# A nanobody at the surface of a NifB/NifX-related protein

An aspartate on a target loop stands out at this site, meeting both a lysine and an arginine of the starting nanobody. The target is a bacterial NifB/NifX-related protein, from a family linked to building nitrogenase's molybdenum-iron cofactor. All structures and binding outcomes here are computer predictions, not measurements.

Target sequence, possibly a single domain: MKIAIPLVHGKLSQHFGHCEEFVLLEIGADNKSIAGKSLHQPPAHEPGVLPRWLGELGADVIIAGGMGRRAQDLFTDNGIKVVVGAAAEAPEKLVTDYLQNTLVVGENYCDH

Starting nanobody: QVQLVETGGGLVQPGGSLRLSCTASGFTSTSHKETWYRQAPGKQRELVAVIWLLGGDTNYTDSVRGRFTISRDNTKNMVYLQMNSLKPEDTAVYYCNVNRSGSWGQGTQVTVSS

Backbone model:
Amino acid sequence: MKIAIPLVHGKLSQHFGHCEEFVLLEIGADNKSIAGKSLHQPPAHEPGVLPRWLGELGADVIIAGGMGRRAQDLFTDNGIKVVVGAAAEAPEKLVTDYLQNTLVVGENYCDH
Amino acid sequence: QVQLVETGGGLVQPGGSLRLSCTASGFTSTSHKETWYRQAPGKQRELVAVIWLLGGDTNYTDSVRGRFTISRDNTKNMVYLQMNSLKPEDTAVYYCNVNRSGSWGQGTQVTVSS
């Protein structure tokens, strides 16, 4: 399992399409531990490009602060579960909380 | 070696129902996601439905939402796709996949025709 998180200054970017980079955290075979980490520069910001690109990288989940409904549908079509409303935390903390089912989420910051 | 076996396809009239089944074996990692895809002649394979085993969340492509239901029997390690209100546009070969496996079964043909 791979979990993608948009980053700015090493923490979750509130706007997934305006981040500096994406981190992919690889989860161990037990689905409970972080086994690897990779950083990726996103392609041009156009409709549908990020969901396809992350799907090609093998992302299964994206944790984001905000995401519009159309973008969420495009992630689904690429086999990526969308978690919105996450706070600007370190990616390892967000992923650990997600795997333990303790991730607290608030409002979708880009719900328009 | 990963093996995927799809069953339950057939010929049905518009408005009819079918239930597809999938078995998967030979995986070396724990399943966390199970997916149904379909491919019509001359088209790319597209996602139809997905179930995430951690939490049991489901999602669907827009064209099947409200008509198709993905489910899992944890005791049999089987995945199902209940297809209701079938339309001619649903005609395709249907494939299941576990995680993002690079292996594919033969699929099961669904044909919706008057």
């Amino acid at each position: 399992m791979k979990i993608a998180i948009p980053l700015v200054h090493g923490k979750l970017s509130q706007h997934f399409g305006h981040c500096e980079e994406f981190v992919l955290l690889e989860i161990g075979a037990d689905n409970k531990s972080i086994a690897g980490k990779s950083l990726h520069q996103p392609p041009a910001h156009e409709p549908g490009v990020l969901p396809r690109w992350l799907g090609e990288l093998g992302a299964d989940v994206i944790i984001a602060g905000g995401m519009g409904r159309r973008a969420q549908d495009l992630f689904t079509d690429n086999g990526i579960k969308v978690v919105v409303g996450a706070a600007a935390e370190a990616p390892e903390k967000l992923v650990t909380d997600y795997l333990q089912n303790t991730l607290v989420v608030g409002e979708n910051y880009c719900d328009h | 070696q990963v093996q995927l076996v799809e069953t339950g396809g057939g010929l049905v009239q518009p408005g009819g129902s079918l239930r597809l089944s999938c078995t998967a074996s030979g995986f070396t990692s724990t399943s966390h996601k199970e997916t149904w895809y379909r491919q019509a002649p001359g088209k790319q394979r597209e996602l139809v439905a997905v179930i995430w085993l951690l939490g049991g969340d489901t999602n669907y492509t827009d064209s099947v939402r409200g008509r198709f239901t993905i489910s899992r029997d944890n005791t049999k390690n089987m995945v199902y796709l209940q297809m209701n209100s079938l339309k001619p546009e649903d005609t395709a070969v249907y494939y299941c996949n576990v995680n993002r496996s690079g292996s594919w079964g033969q699929g099961t043909q669904v044909t919706v025709s008057s």

Numbering runs sequentially along each chain, without an antibody scheme. Residues belong to the nanobody unless marked as the target's. Each round makes one change to the best design so far and is compared with it.

## CDR2 and the target's T76 to K81 stretch

Q: What does N59Y do in CDR2?

A: It is predicted to weaken binding greatly. N59 rests against the target's helical T76 and hydrogen bonds to it, whereas the variant has no reliably modelled position on the target. Tyrosine may be too bulky here.

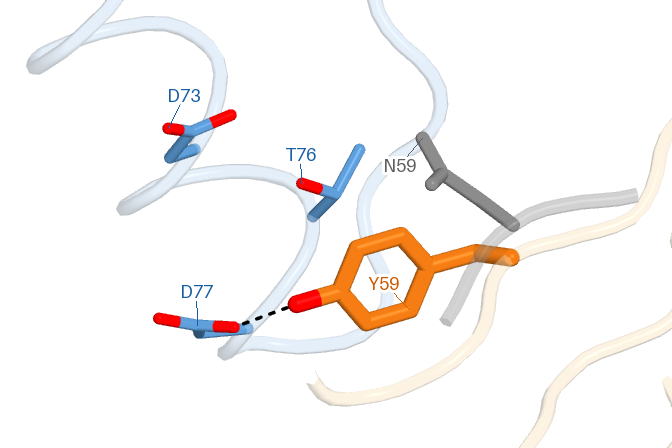
N59Y near target D73, T76 and D77, with the old side chain gray, the new one orange and target residues blue. Only one of the repeated predictions is pictured each time, with dashes for its possible hydrogen bonds; the text follows the consensus of the predictions, so the two can differ.

Q: How does D57Y, also in CDR2, fare?

A: It ranks far worse. D57 lies against K81 on a target strand and forms a salt bridge with it. Neutral tyrosine cannot pair charges, which may be why no dependable complex emerges.

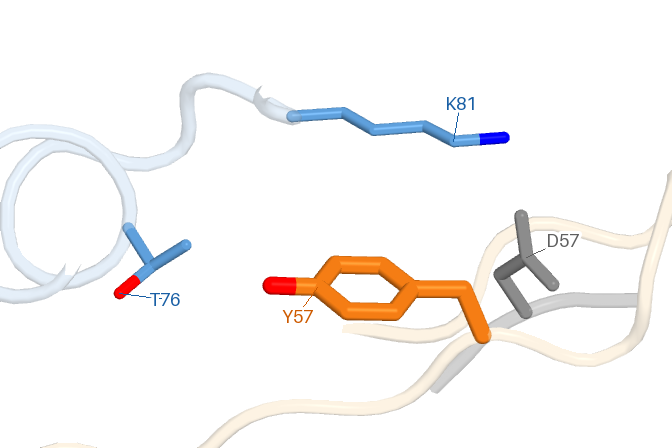
D57Y with target T76 and K81.

Q: What follows from W52P in the same loop?

A: Predicted affinity falls steeply. W52 lays its broad ring against target I80 and K81, and with proline the nanobody's placement becomes uncertain. Losing that surface is a likely cause, and proline may also distort the backbone.

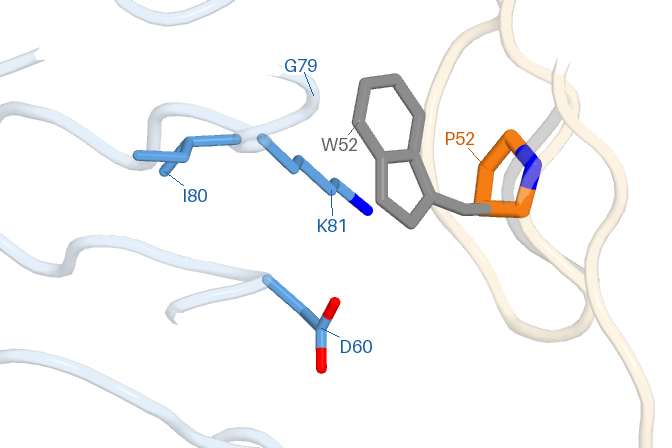
W52P, with the variant overlaid on the earlier design's pose, near target D60, G79, I80 and K81.

## CDR3 and the loop around target D60

Q: What happens with R100T in CDR3?

A: The modelled interface deteriorates sharply. R100 forms a salt bridge with target D60, touches target G58 and hydrogen bonds to the backbone of target A59, N78 and G79. Short, uncharged threonine seems a poor match for this oxygen-rich patch, and no trustworthy binding geometry results.

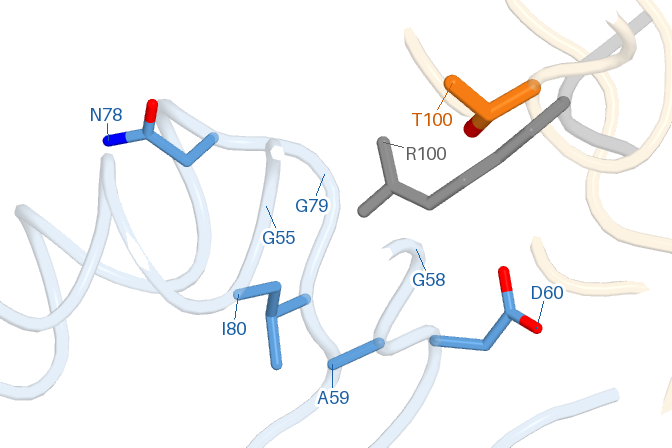
R100T among target G55, G58, A59, D60, N78, G79 and I80.

Q: And R100Y?

A: This is predicted to impair binding severely, again without a reliable placement. Tyrosine offers more reach and a hydroxyl, but these apparently cannot replace a positive charge near target D60.

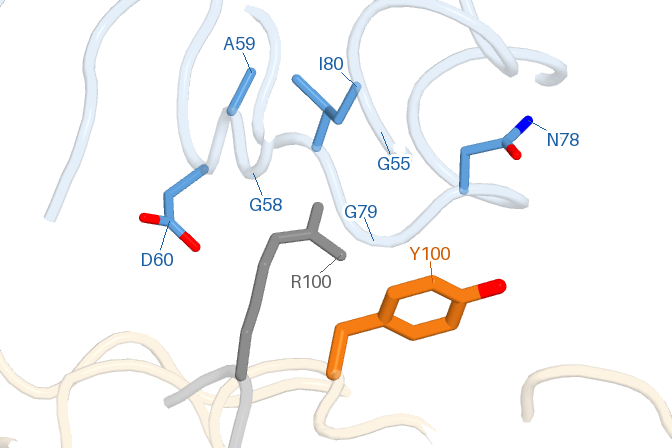
R100Y among target G55, G58, A59, D60, N78, G79 and I80.

## The edges of CDR1 and CDR2

Q: How does S31A in CDR1 compare?

A: It ranks better and is carried forward. Serine and alanine both only graze target N31, but neighbouring T30 gains a backbone-to-backbone hydrogen bond with target A29. The benefit may therefore come from a small adjustment of the loop.

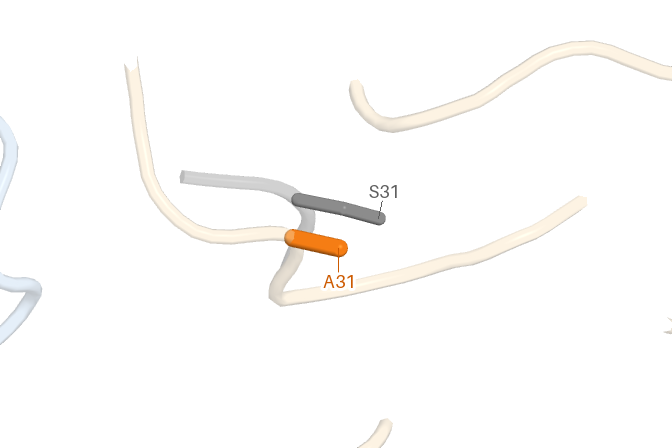
S31A, with no target residue close enough to be drawn.

Q: What is the effect of G55F in CDR2?

A: It is predicted to strengthen binding, and joins S31A in the best design so far. Glycine has no lasting contact, while phenylalanine settles against target Y98 and N101. Covering this partly aromatic surface seems to outweigh the accompanying loss of backbone hydrogen bonding between T30 and target A29 and N31.

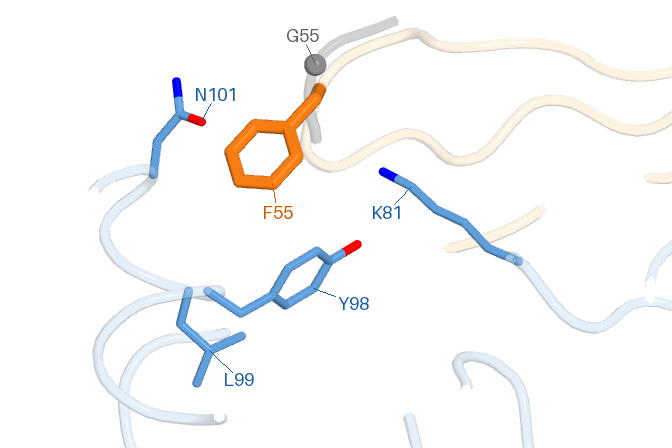
G55F with target K81, Y98, L99 and N101.

## The charged centre and its surroundings

Q: What does R100F do?

A: Predicted affinity drops a long way. Phenylalanine lies against target D77, N78 and G79, without arginine's salt bridge or hydrogen bonds. F55 picks up target L99, but framework residues L47 and T61 both lose target D77. Nonpolar contact seems no substitute for charge here.

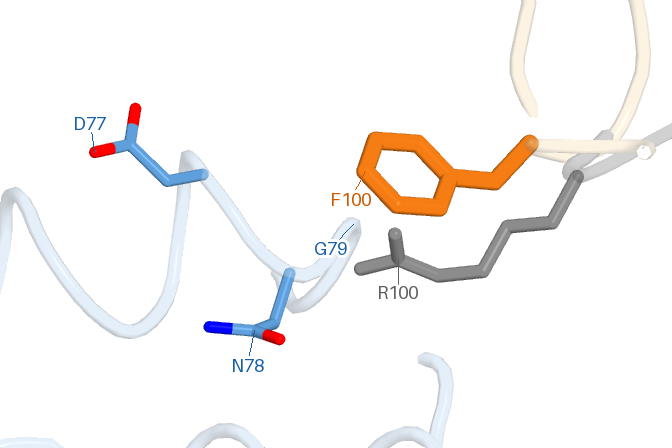
R100F, with the old binder overlaid on the new pose, near target D77, N78 and G79.

Q: How does L54I in CDR2 rank?

A: About the same, so leucine stays. L54 touches target L99, whereas isoleucine touches target M1 and N31. These similarly sized hydrophobic side chains appear to find comparable resting places.

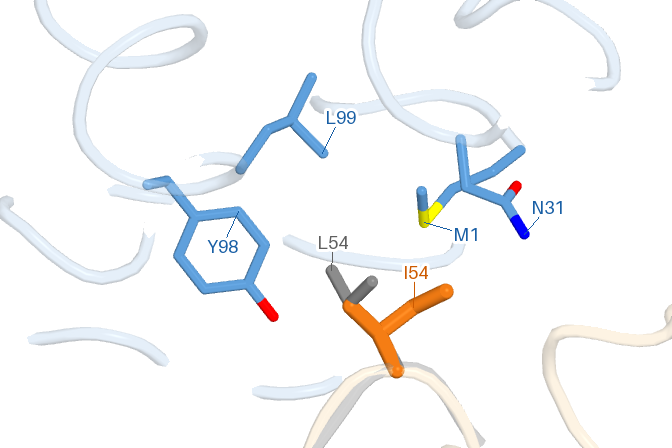
L54I with target M1, N31, Y98 and L99.

Q: What comes of D57W?

A: The modelled interface deteriorates markedly. Tryptophan still lies against target K81, but the salt bridge is gone. Together with D57Y, this suggests that merely covering the lysine is not enough.

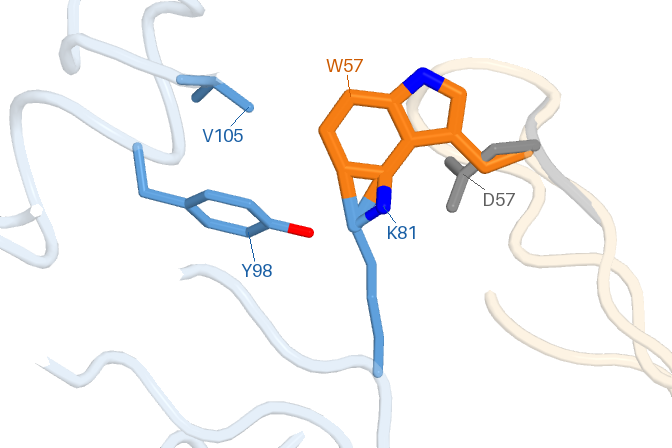
D57W with target K81, Y98 and V105.

Q: What happens with K33F in CDR1?

A: It ranks much worse. K33 pairs with the charge of target D60 and hydrogen bonds to the backbone of target G79, while phenylalanine only presses against the aspartate. H32 also loses its packing on target D60, and L47 and T61 lose target D77. A nonpolar ring against a carboxylate probably unsettles the wider interface.

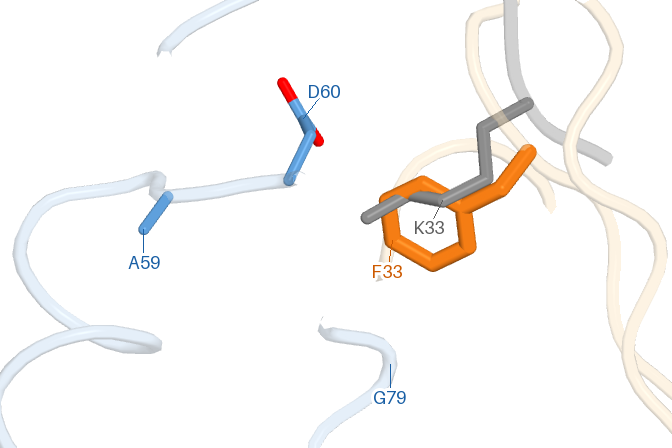
K33F with target A59, D60 and G79.

Q: What about L54E?

A: It is predicted to weaken binding substantially. Leucine's contact with target L99 gives way to a glutamate against target M1. Since isoleucine is tolerated without touching target L99, the likelier problem is placing a negative charge among largely hydrophobic neighbours.

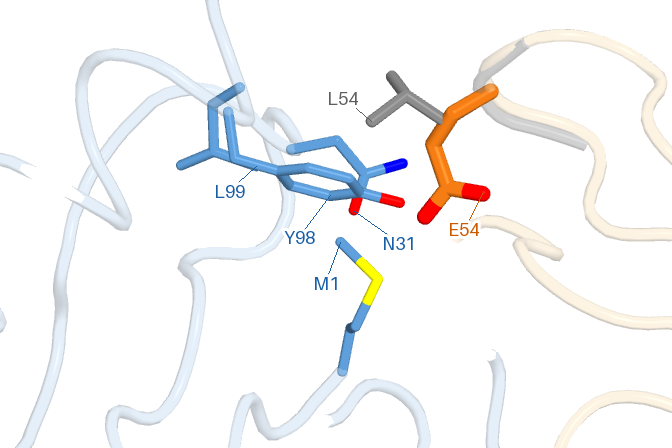
L54E with target M1, N31, Y98 and L99.

Q: How does N99G in CDR3 fare?

A: Predicted affinity falls. Neither residue keeps steady contact with the target, so the contacts do not explain this. Glycine might loosen the loop that presents R100.

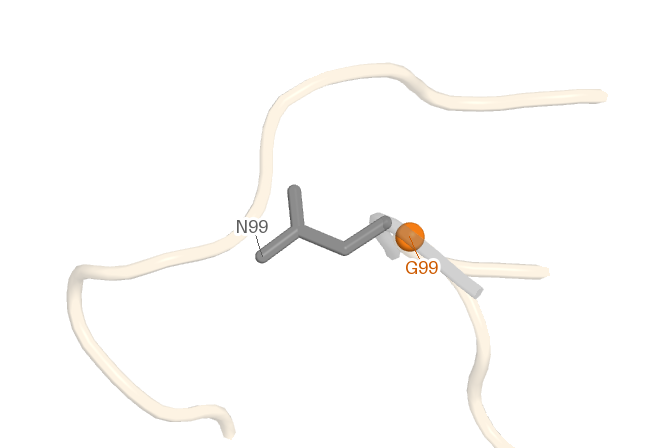
N99G, with no target residue near enough to be shown.

Q: What does D57Q do?

A: It is predicted to impair binding heavily. Glutamine hydrogen bonds to target K81 in place of the salt bridge, and T30 regains its backbone bond with target A29. Neither compensates. Every neutral replacement tried at 57 ranks far worse, which points to the negative charge itself.

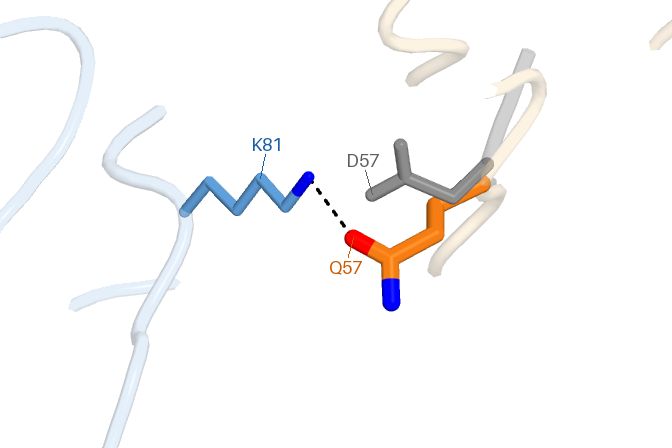
D57Q with target K81.

Q: What follows from R100K?

A: Predicted affinity is essentially unchanged, and arginine stays. Lysine only brushes target G55 and N78, without arginine's salt bridge or backbone hydrogen bonds, while H32 switches from packing on target D60 to hydrogen bonding with it. Set against threonine, tyrosine and phenylalanine, this suggests that a long, positive side chain matters more than arginine's exact contacts.

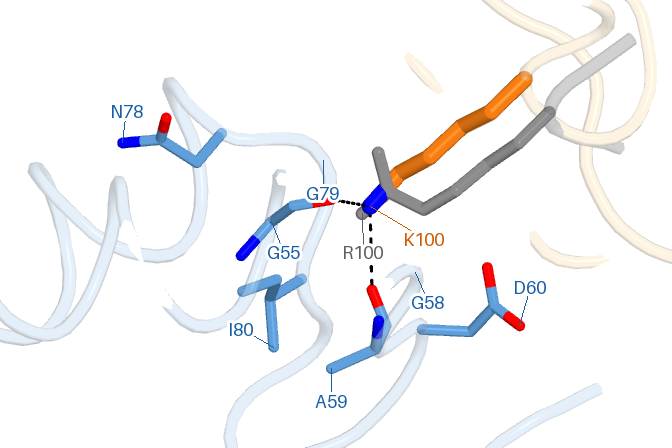
R100K among target G55, G58, A59, D60, N78, G79 and I80.

## CDR2 beside target T76 and G79

Q: What is the effect of N59G?

A: The modelled interface improves, and the change is kept. Glycine gives up asparagine's hydrogen bond and packing with target T76, hardly reaching it. However, W52 now touches target G79 and hydrogen bonds to its backbone, and framework R65 gains a salt bridge with target D73. Removing the side chain may allow a closer fit, consistent with the poor result for bulky tyrosine.

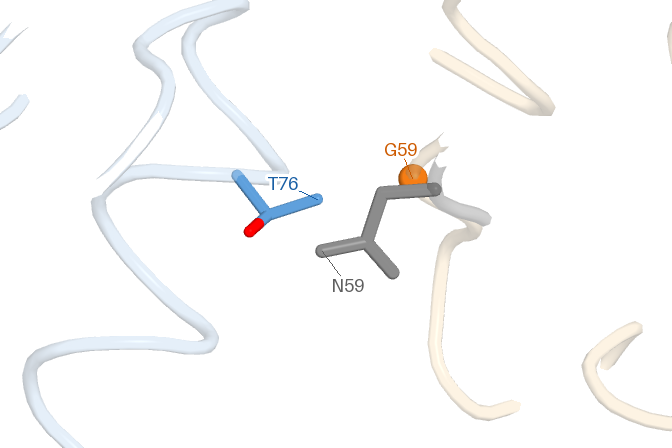
N59G with target T76.

Q: How does W52L compare?

A: It ranks far worse, and the complex can no longer be modelled with confidence. W52 by now covers target G79, I80 and K81 and hydrogen bonds to the backbone of target D60 and G79. Leucine is hydrophobic but, like proline, lacks the broad ring and its NH, either of which may matter.

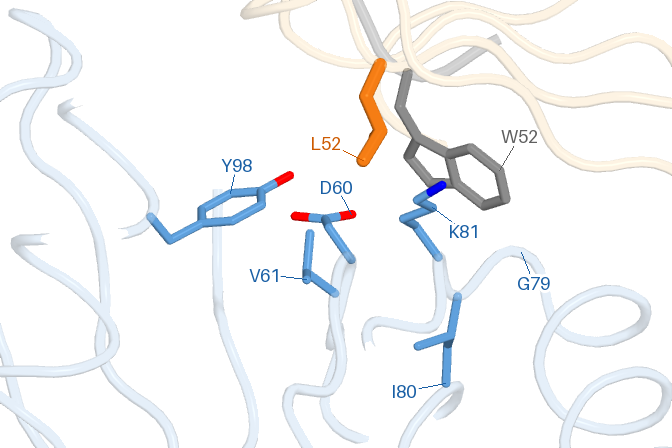
W52L with target D60, V61, G79, I80, K81 and Y98.

## What this target wants from a binder

The best design overall carries S31A, G55F and N59G. It ranks far better than the start, and its interface is predicted with confidence.

Final nanobody: QVQLVETGGGLVQPGGSLRLSCTASGFTSTAHKETWYRQAPGKQRELVAVIWLLFGDTGYTDSVRGRFTISRDNTKNMVYLQMNSLKPEDTAVYYCNVNRSGSWGQGTQVTVSS

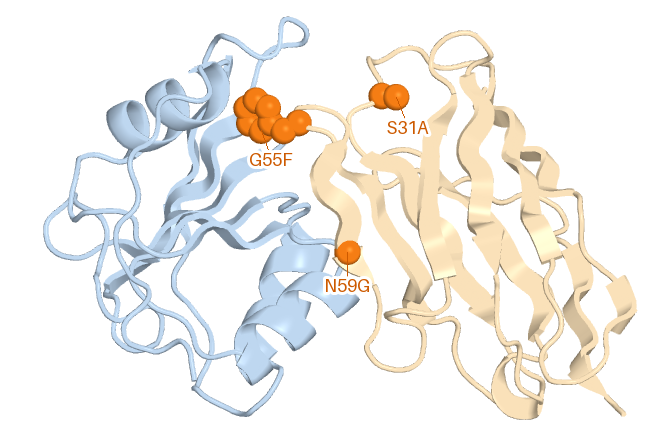
The whole final complex, with the target pale blue, the nanobody pale orange and side chains that differ from the start as orange spheres.

The predictions favor matched charges around a central tryptophan. Near target D60, they call for lysine at 33 and a long, positive side chain at 100, either arginine or lysine. Target K81 is best met by the negative charge of D57, while W52 covers target G79 to K81 and bonds to nearby backbone.

Around this core, they favor phenylalanine at 55 against target Y98 and N101, leucine or isoleucine at 54, glycine at 59 and alanine at 31. H32 adds contact with target M1 and D60, L47 and T61 with target D77, and R65 with target D73, though none of these is varied here. Nor is D62, which remains close to the like charge of target D73.

The predictions argue against neutral replacements at 33, 57 or 100, smaller residues at 52, a bulky ring at 59, a negative charge at 54 and glycine at 99.